The starting design is a 69-residue helical minibinder directed at a bacterial AsnC family transcriptional regulator.

Target sequence: MITSIILLNVVRTRINEIAEQLAGMDEVSEVYSVTGNYDLVAIVRVEHNDDLARLVTDQLVKIDGIEKTDTMLAFKAYSRHDLEAMFSL

Starting binder: PSPAERERAAVVARMRRRVRGLGDDADGARRVARDTIIAHQDDPILMNALLNEADRQLFELRRRLEAAQ

Predicted starting complex, target first:
């Protein structure tokens, strides 16, 4: 399982439409409308790196109204469950 | 920059040139970008740089093709 965080700028009049389109994709777990320099944040989870490459090169670029993306690969997730498991001996 | 940083930059620049060299061939551009990203999946820093460069090039290509219509 590979997690990626994708920051998106989109045409302002179509933010809700594009957010709903992204949230409907199987690869996309969550979409947030955010403040700051970007309009949307998508949390992407895929099985393999080639799935991520195809999502970015083939699917995202075809969504009309996306103007810019910035992708960050997640190396490690930290959670309360993982911290508790680490101390269970 | 370190030798590893220079090597990564060279790989990114080479992909950019190959994609630009395909002109209006959007299917070819996506294929070159996708295959290059996958080929470097064992270096996550490079893979991430290639993902972002591919996005920049492919969105630029889409805008150019749309402007020509």
């Amino acid at each position: 399982m590979i997690t990626s965080i994708i920051l998106l700028n989109v045409v302002r009049t179509r933010i809700n439409e594009i957010a709903e389109q992204l949230a409907g994709m199987d690869e996309v777990s969550e979409v947030y409308s955010v403040t700051g320099n970007y309009d949307l944040v998508a949390i992407v989870r895929v099985e393999h790196n080639d799935d991520l490459a195809r999502l970015v090169t083939d699917q995202l670029v075809k969504i009309d109204g996306i103007e810019k993306t910035d992708t960050m690969l997640a190396f490690k997730a930290y959670s309360r469950h993982d911290l508790e498991a680490m101390f269970s001996l | 920059p370190s030798p590893a940083e220079r090597e990564r930059a060279a790989v990114v620049a080479r992909m950019r040139r190959r994609v630009r060299g395909l002109g209006d061939d959007a299917d070819g551009a996506r294929r070159v970008a996708r295959d290059t990203i996958i080929a470097h999946q064992d270096d996550p820093i490079l893979m991430n740089a290639l993902l972002n460069e591919a996005d920049r090039q492919l969105f630029e290509l889409r805008r150019r093709l749309e402007a020509a219509q």

The binder's helix 2 lies against the target helix that carries A53, R54, T57 and D58. Its helix 3 runs between that helix and the target strand spanning E67 to L73, burying hydrophobic side chains and hydrogen bonding to the strand's backbone. All structures here are predictions, and every outcome is computed from them, not measured. Each design adds binder mutations to the reference, meaning the best design so far.

## Design 1: Q41H and F59W

Binder Q41, in the loop before helix 3, hydrogen bonds to target N49, while F59 on helix 3 rests on target V61, I66 and T69. The pair is computed to be unfavorable. H41 loses the hydrogen bond and W59 loses T69. Binder R62 also trades its bond to the target I66 backbone for a salt bridge with D64. The larger ring may fit poorly, but either mutation could be responsible.

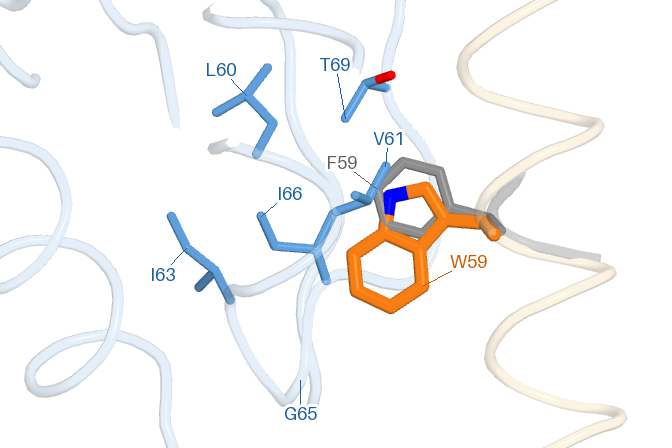
F59W beside target V61, I66 and T69, with the old side chain gray, the new one orange and target residues blue. Here and below, any dashes link polar atoms that lie close in one sampled model; the description keeps to bonds found in a majority of the models.

## Design 2: R34K

R34, on binder helix 2, lies across target A53, R54 and T57 and forms a salt bridge with D58. Lysine is predicted to be tolerated, with no real gain, so the reference stays. K34 gives up A53 but keeps the salt bridge, suggesting that another long, positive side chain can do the job.

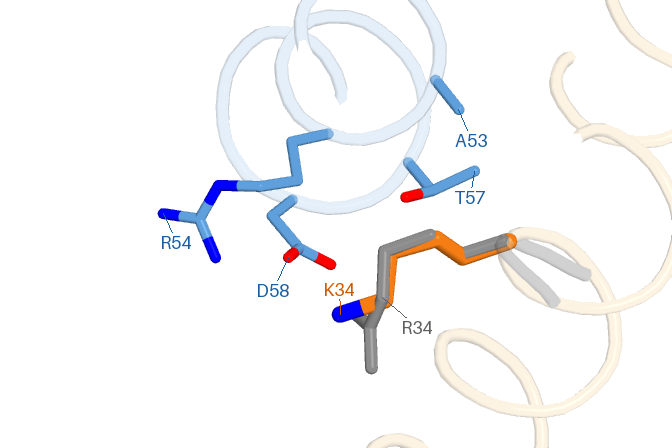
R34K with target A53, R54, T57 and D58.

## Design 3: Q57R

Q57 sits on binder helix 3 with no consistent target contact. The mutation is computed to be neutral and is not kept. Arginine also stays clear of the target, which fits the lack of effect.

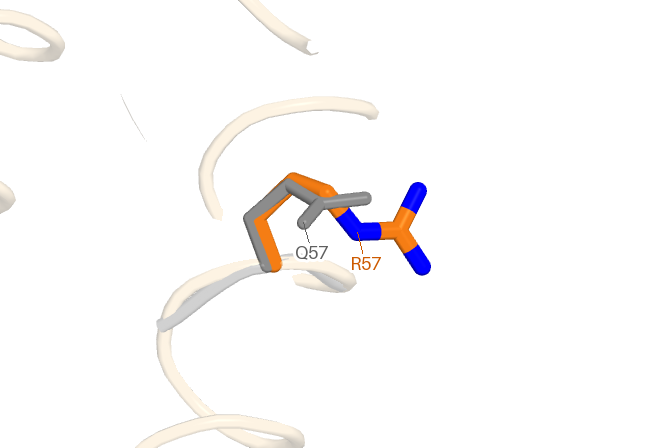
Q57R, with no target residue near enough to draw.

## Design 4: A33G and L51V

A33 on binder helix 2 only grazes target T57, whereas L51 on helix 3 nestles against target L52, V56 and L73. Together the mutations are predicted to be advantageous, and this becomes the reference. G33 still just brushes T57, while V51 contacts target V56 and T71. Binder M47 now reaches target L52, and Q41 gains a backbone hydrogen bond with target N49. The shorter valine may let the helix settle against the strand, though its effect is not separated from glycine's.

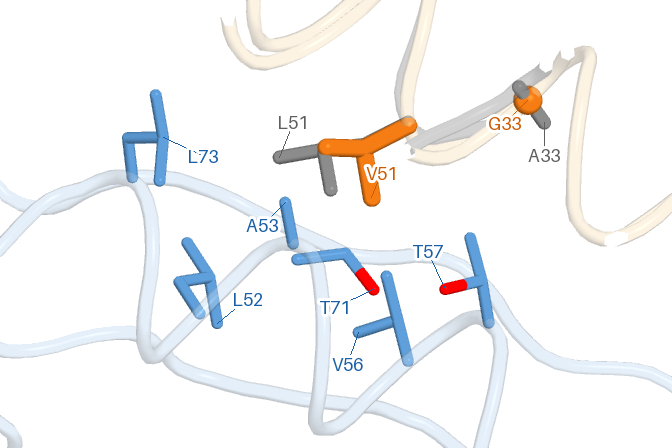
L51V and A33G among target L52, V56, T57, T71 and L73.

## Design 5: D55S

Binder D55, midway along helix 3, hydrogen bonds to target T69. Serine is computed to be favorable and is carried forward. It keeps that bond, although binder M47 slips off target L52. The likely benefit is bonding to the threonine without the cost of partly burying a negative charge.

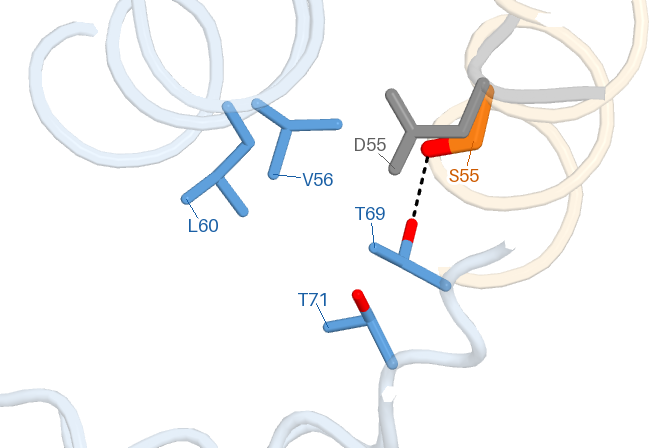
D55S near target V56, L60, T69 and T71.

## Design 6: R34D

In the current reference, binder R34 leans on target R54 and T57 and pairs with D58. Aspartate is predicted to be severely damaging. The binder can no longer be placed reliably, so its contacts are unknown. A short acidic side chain would presumably lose the packing and repel D58.

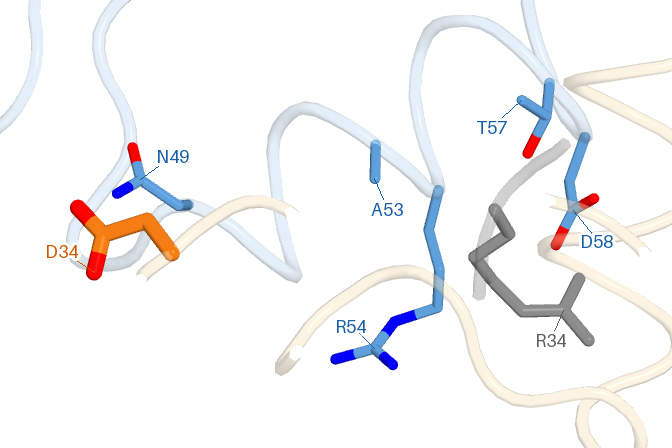
R34D overlaid on the earlier design's pose, with target R54, T57 and D58.

## Design 7: Q57R

Binder Q57 still has no stable target contact in the updated reference. This time arginine is computed to be unfavorable. It makes no lasting contact either, so the interface does not explain the drop.

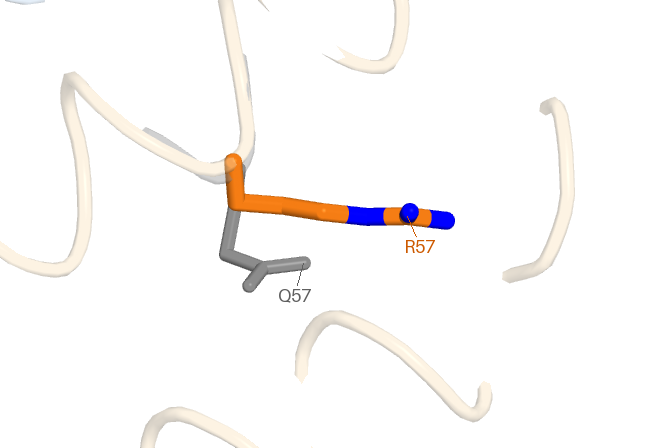
Q57R, with no target residue within drawing range.

## Design 8: I38V and N52K

I38 on binder helix 2 covers target D50 and A53. N52 on helix 3 lies against target T71 and hydrogen bonds to its backbone. The combination is predicted to be strongly damaging. V38 no longer reaches A53, and K52 keeps the backbone bond and adds a salt bridge to target D70, but loses the packing on T71. The lost close fit may outweigh the new charge pair, with the blame impossible to divide.

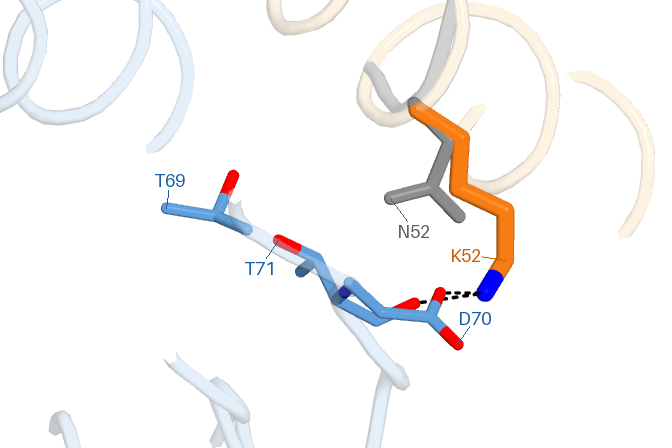
N52K beside target T69, D70 and T71.

## Design 9: R34K and Q41A

Binder R34 supplies the salt bridge to target D58, and Q41 sits against target N49. Changing both is computed to be highly unfavorable, and no dependable binding pose emerges. Because K34 is tolerated in design 2, suspicion falls on trimming Q41 to alanine. That design has a different background, however, so the lysine may contribute here.

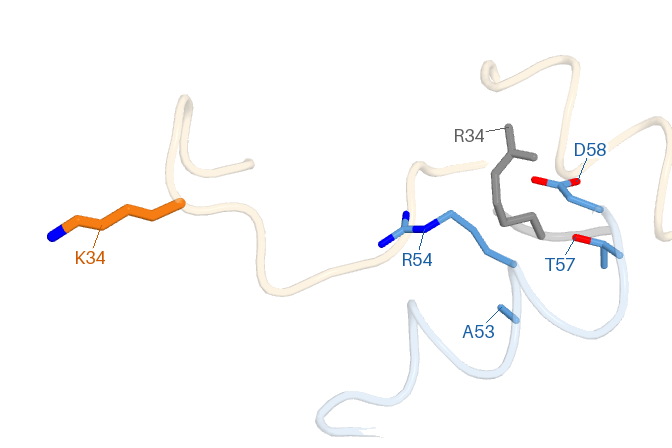
R34K superimposed on the earlier design's pose, with target A53, R54, T57 and D58.

## Design 10: I45F and E66A

At opposite ends of binder helix 3, I45 has no regular target contact and E66 lies near the similarly charged target D64. The mutations are predicted to be tolerated but bring no improvement, and neither is kept. F45 reaches target F75, and A66 removes the acid pairing. Both look helpful on paper, but these peripheral sites may be too exposed to matter much.

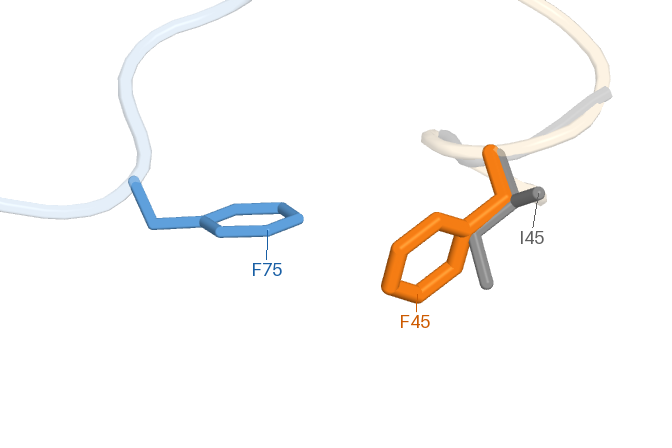
I45F next to target F75.

## Design 11: V51L and S55Q

Binder V51 contacts target V56 and T71, and S55, one helical turn along, bonds to target T69. This pair is computed to be very unfavorable. L51 exchanges T71 for target L52, Q55 rests on target V56 without the T69 bond, and binder F59 loses target E67. Enlarging both side chains probably crowds the groove between the target's helix and strand.

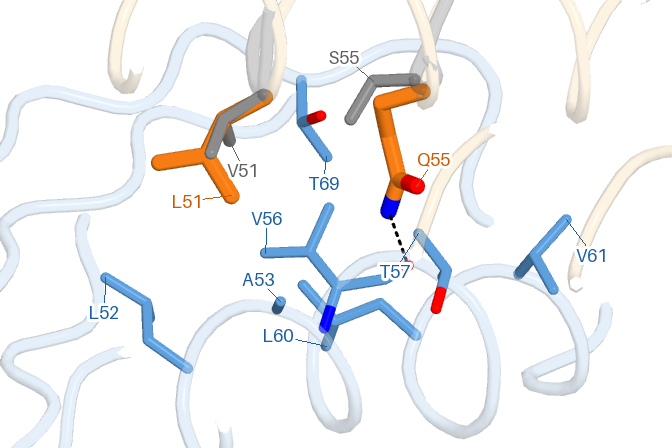
S55Q and V51L facing target L52, V56, L60 and T69.

## Design 12: R62Q

R62, late in binder helix 3, hydrogen bonds to the backbone of target V61, I63 and I66. Glutamine is predicted to be damaging. It only skims V61, while binder S55 loses its bond to target T69 and F59 loses target E67. Arginine's reach and multiple hydrogen bond donors appear to suit the carbonyls where the target helix turns into a loop.

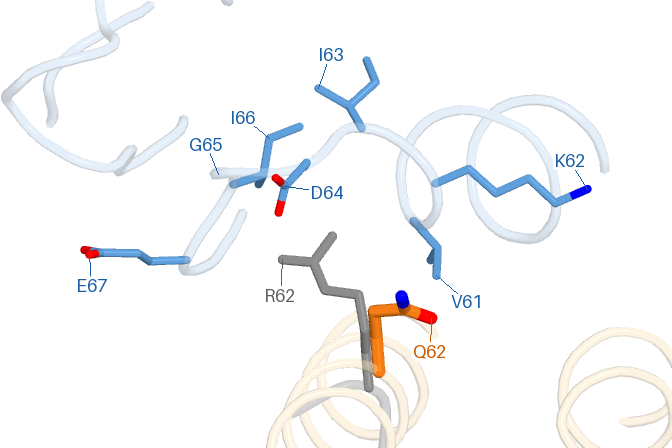
R62Q at the target segment from V61 to E67.

## Design 13: M47Q

M47, early in binder helix 3, touches target N49 and L73. The swap is computed to be unfavorable. Q47 gains a hydrogen bond to N49 but leaves L73. An exposed polar bond, which competes with water, seems a poor trade for hydrophobic contact.

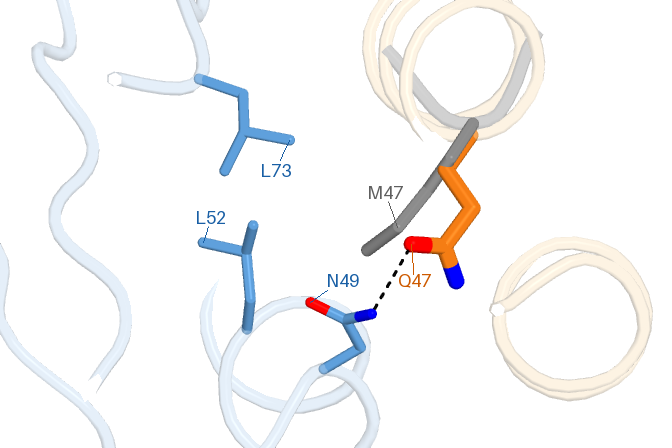
M47Q with target N49, L52 and L73.

## Design 14: Q41L and F59R

Binder Q41 rests on target N49, and F59 now spreads over target V61 and I66 through T69. The prediction is that these mutations are heavily damaging. L41 touches target N49 and D50. R59 bonds to the target L60 backbone and keeps V61 and I66, but loses the strand. Binder I38 also loses target A53, and S55 its T69 bond, while R62 gains a salt bridge to target D64. Putting a charge on a hydrophobic patch is a plausible cause, though leucine among polar neighbors may cost something too.

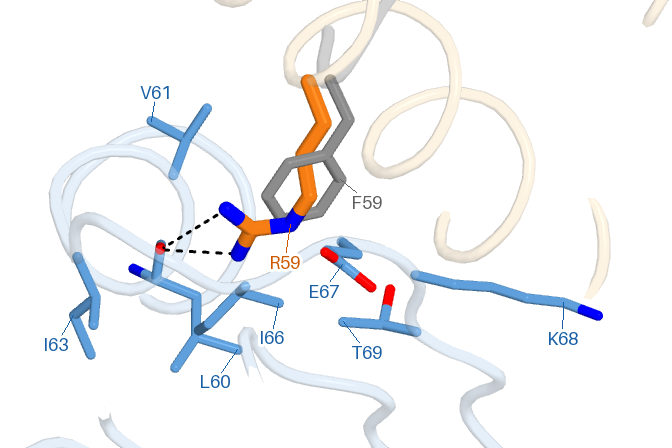
F59R against target L60, V61, I66 and the strand from E67 to T69.

## Design 15: R30H

R30 on binder helix 2 contacts target T57 and K62, whose positive charge it shares. Histidine is predicted to be tolerated without being better, leaving the reference in place. H30 bonds to the T57 backbone and touches target V61 and K62, while binder S55 loses its bond to target T69. These gains and losses may roughly cancel.

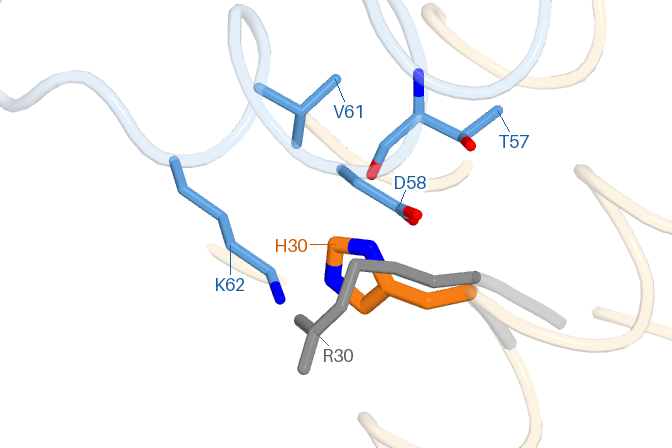
R30H with target T57, D58, V61 and K62.

## Design 16: N52V and L58Q

On helix 3, binder N52 bonds to the target T71 backbone, and L58 lies on target T57 and V61. The result is computed to be sharply unfavorable. V52 cannot make the bond and hardly reaches T71, and binder N48 loses its own bond there. Q58 keeps the same neighbors but brings a polar amide against V61. Either change could be costly, and a new salt bridge from binder R30 to target D58 does not compensate.

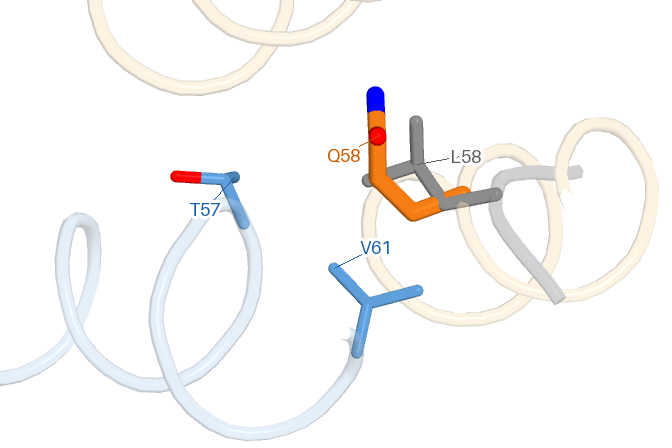
L58Q beside target T57 and V61.

## Design 17: G33A and Q57R

Binder G33 makes only glancing contact with target T57, and Q57 has no persistent partner. The pair is predicted to be advantageous and becomes the reference. Neither residue gains contacts. Since Q57R alone is unfavorable on the same background in design 7, restoring alanine makes the difference, probably because it supports a helix better than glycine. This also hints that L51V drives the gain in design 4.

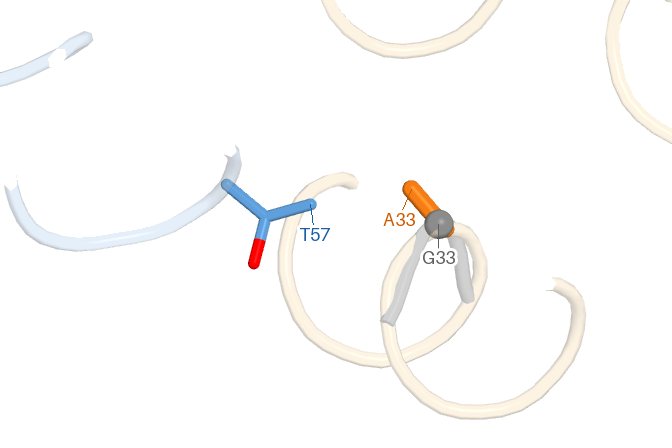
G33A next to target T57.

## Design 18: L58F

Binder L58 still rests on target T57 and V61. Phenylalanine is computed to be markedly unfavorable. It touches the same residues, but binder R30 loses target K62, and N48 loses its bond to the target L73 backbone while picking up M72. The bulky ring may shift the whole binder.

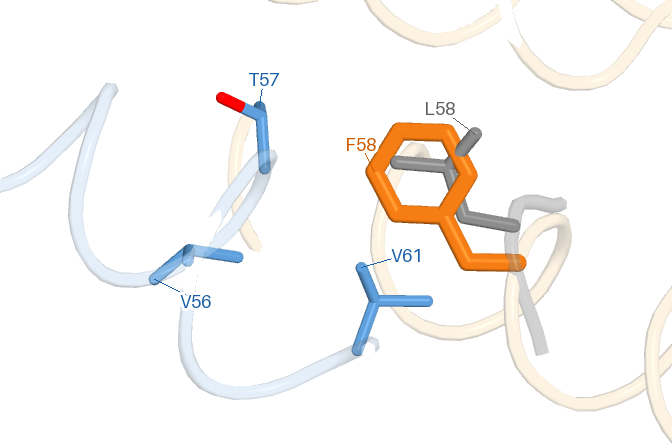
L58F with target V56, T57 and V61.

## What this target wants

Design 17 is the best overall. It differs from the start by L51V, D55S and Q57R, and is predicted to bind far better, with a confidently modelled interface.

Final binder: PSPAERERAAVVARMRRRVRGLGDDADGARRVARDTIIAHQDDPILMNALVNEASRRLFELRRRLEAAQ

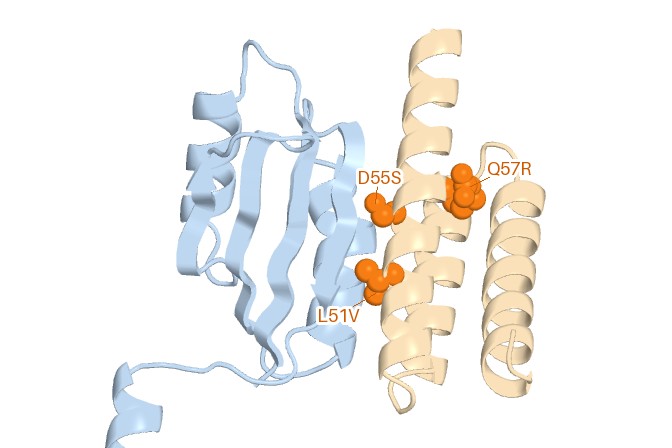
The final complex, with the target pale blue, the binder pale orange and side chains that differ from the start as orange spheres.

The predictions favor a binder helix 3 fitted closely between the target's helix and strand. That means compact residues at binder positions 51 and 55, with valine against target V56 and T71 and serine bonding to T69. Hydrophobic residues of the right size flank them: methionine at 47, leucine at 58 and phenylalanine at 59. Binder N48 and N52 bond to the strand's backbone, and R62 holds the backbone of the preceding target loop.

On helix 2, the models prefer alanine at 33 and a long, positive residue at 34 facing target D58. Binder I38 and Q41 also look worth keeping, although the evidence for them, as for N52 and F59, comes only from paired mutations. Binder positions 30, 45 and 66 appear more forgiving, and R57 shows no benefit of its own.

The predictions argue against an acid at 34, extra bulk at 51, 55 or 58, polar replacements on the hydrophobic face, and giving up close packing or backbone bonds for a new salt bridge.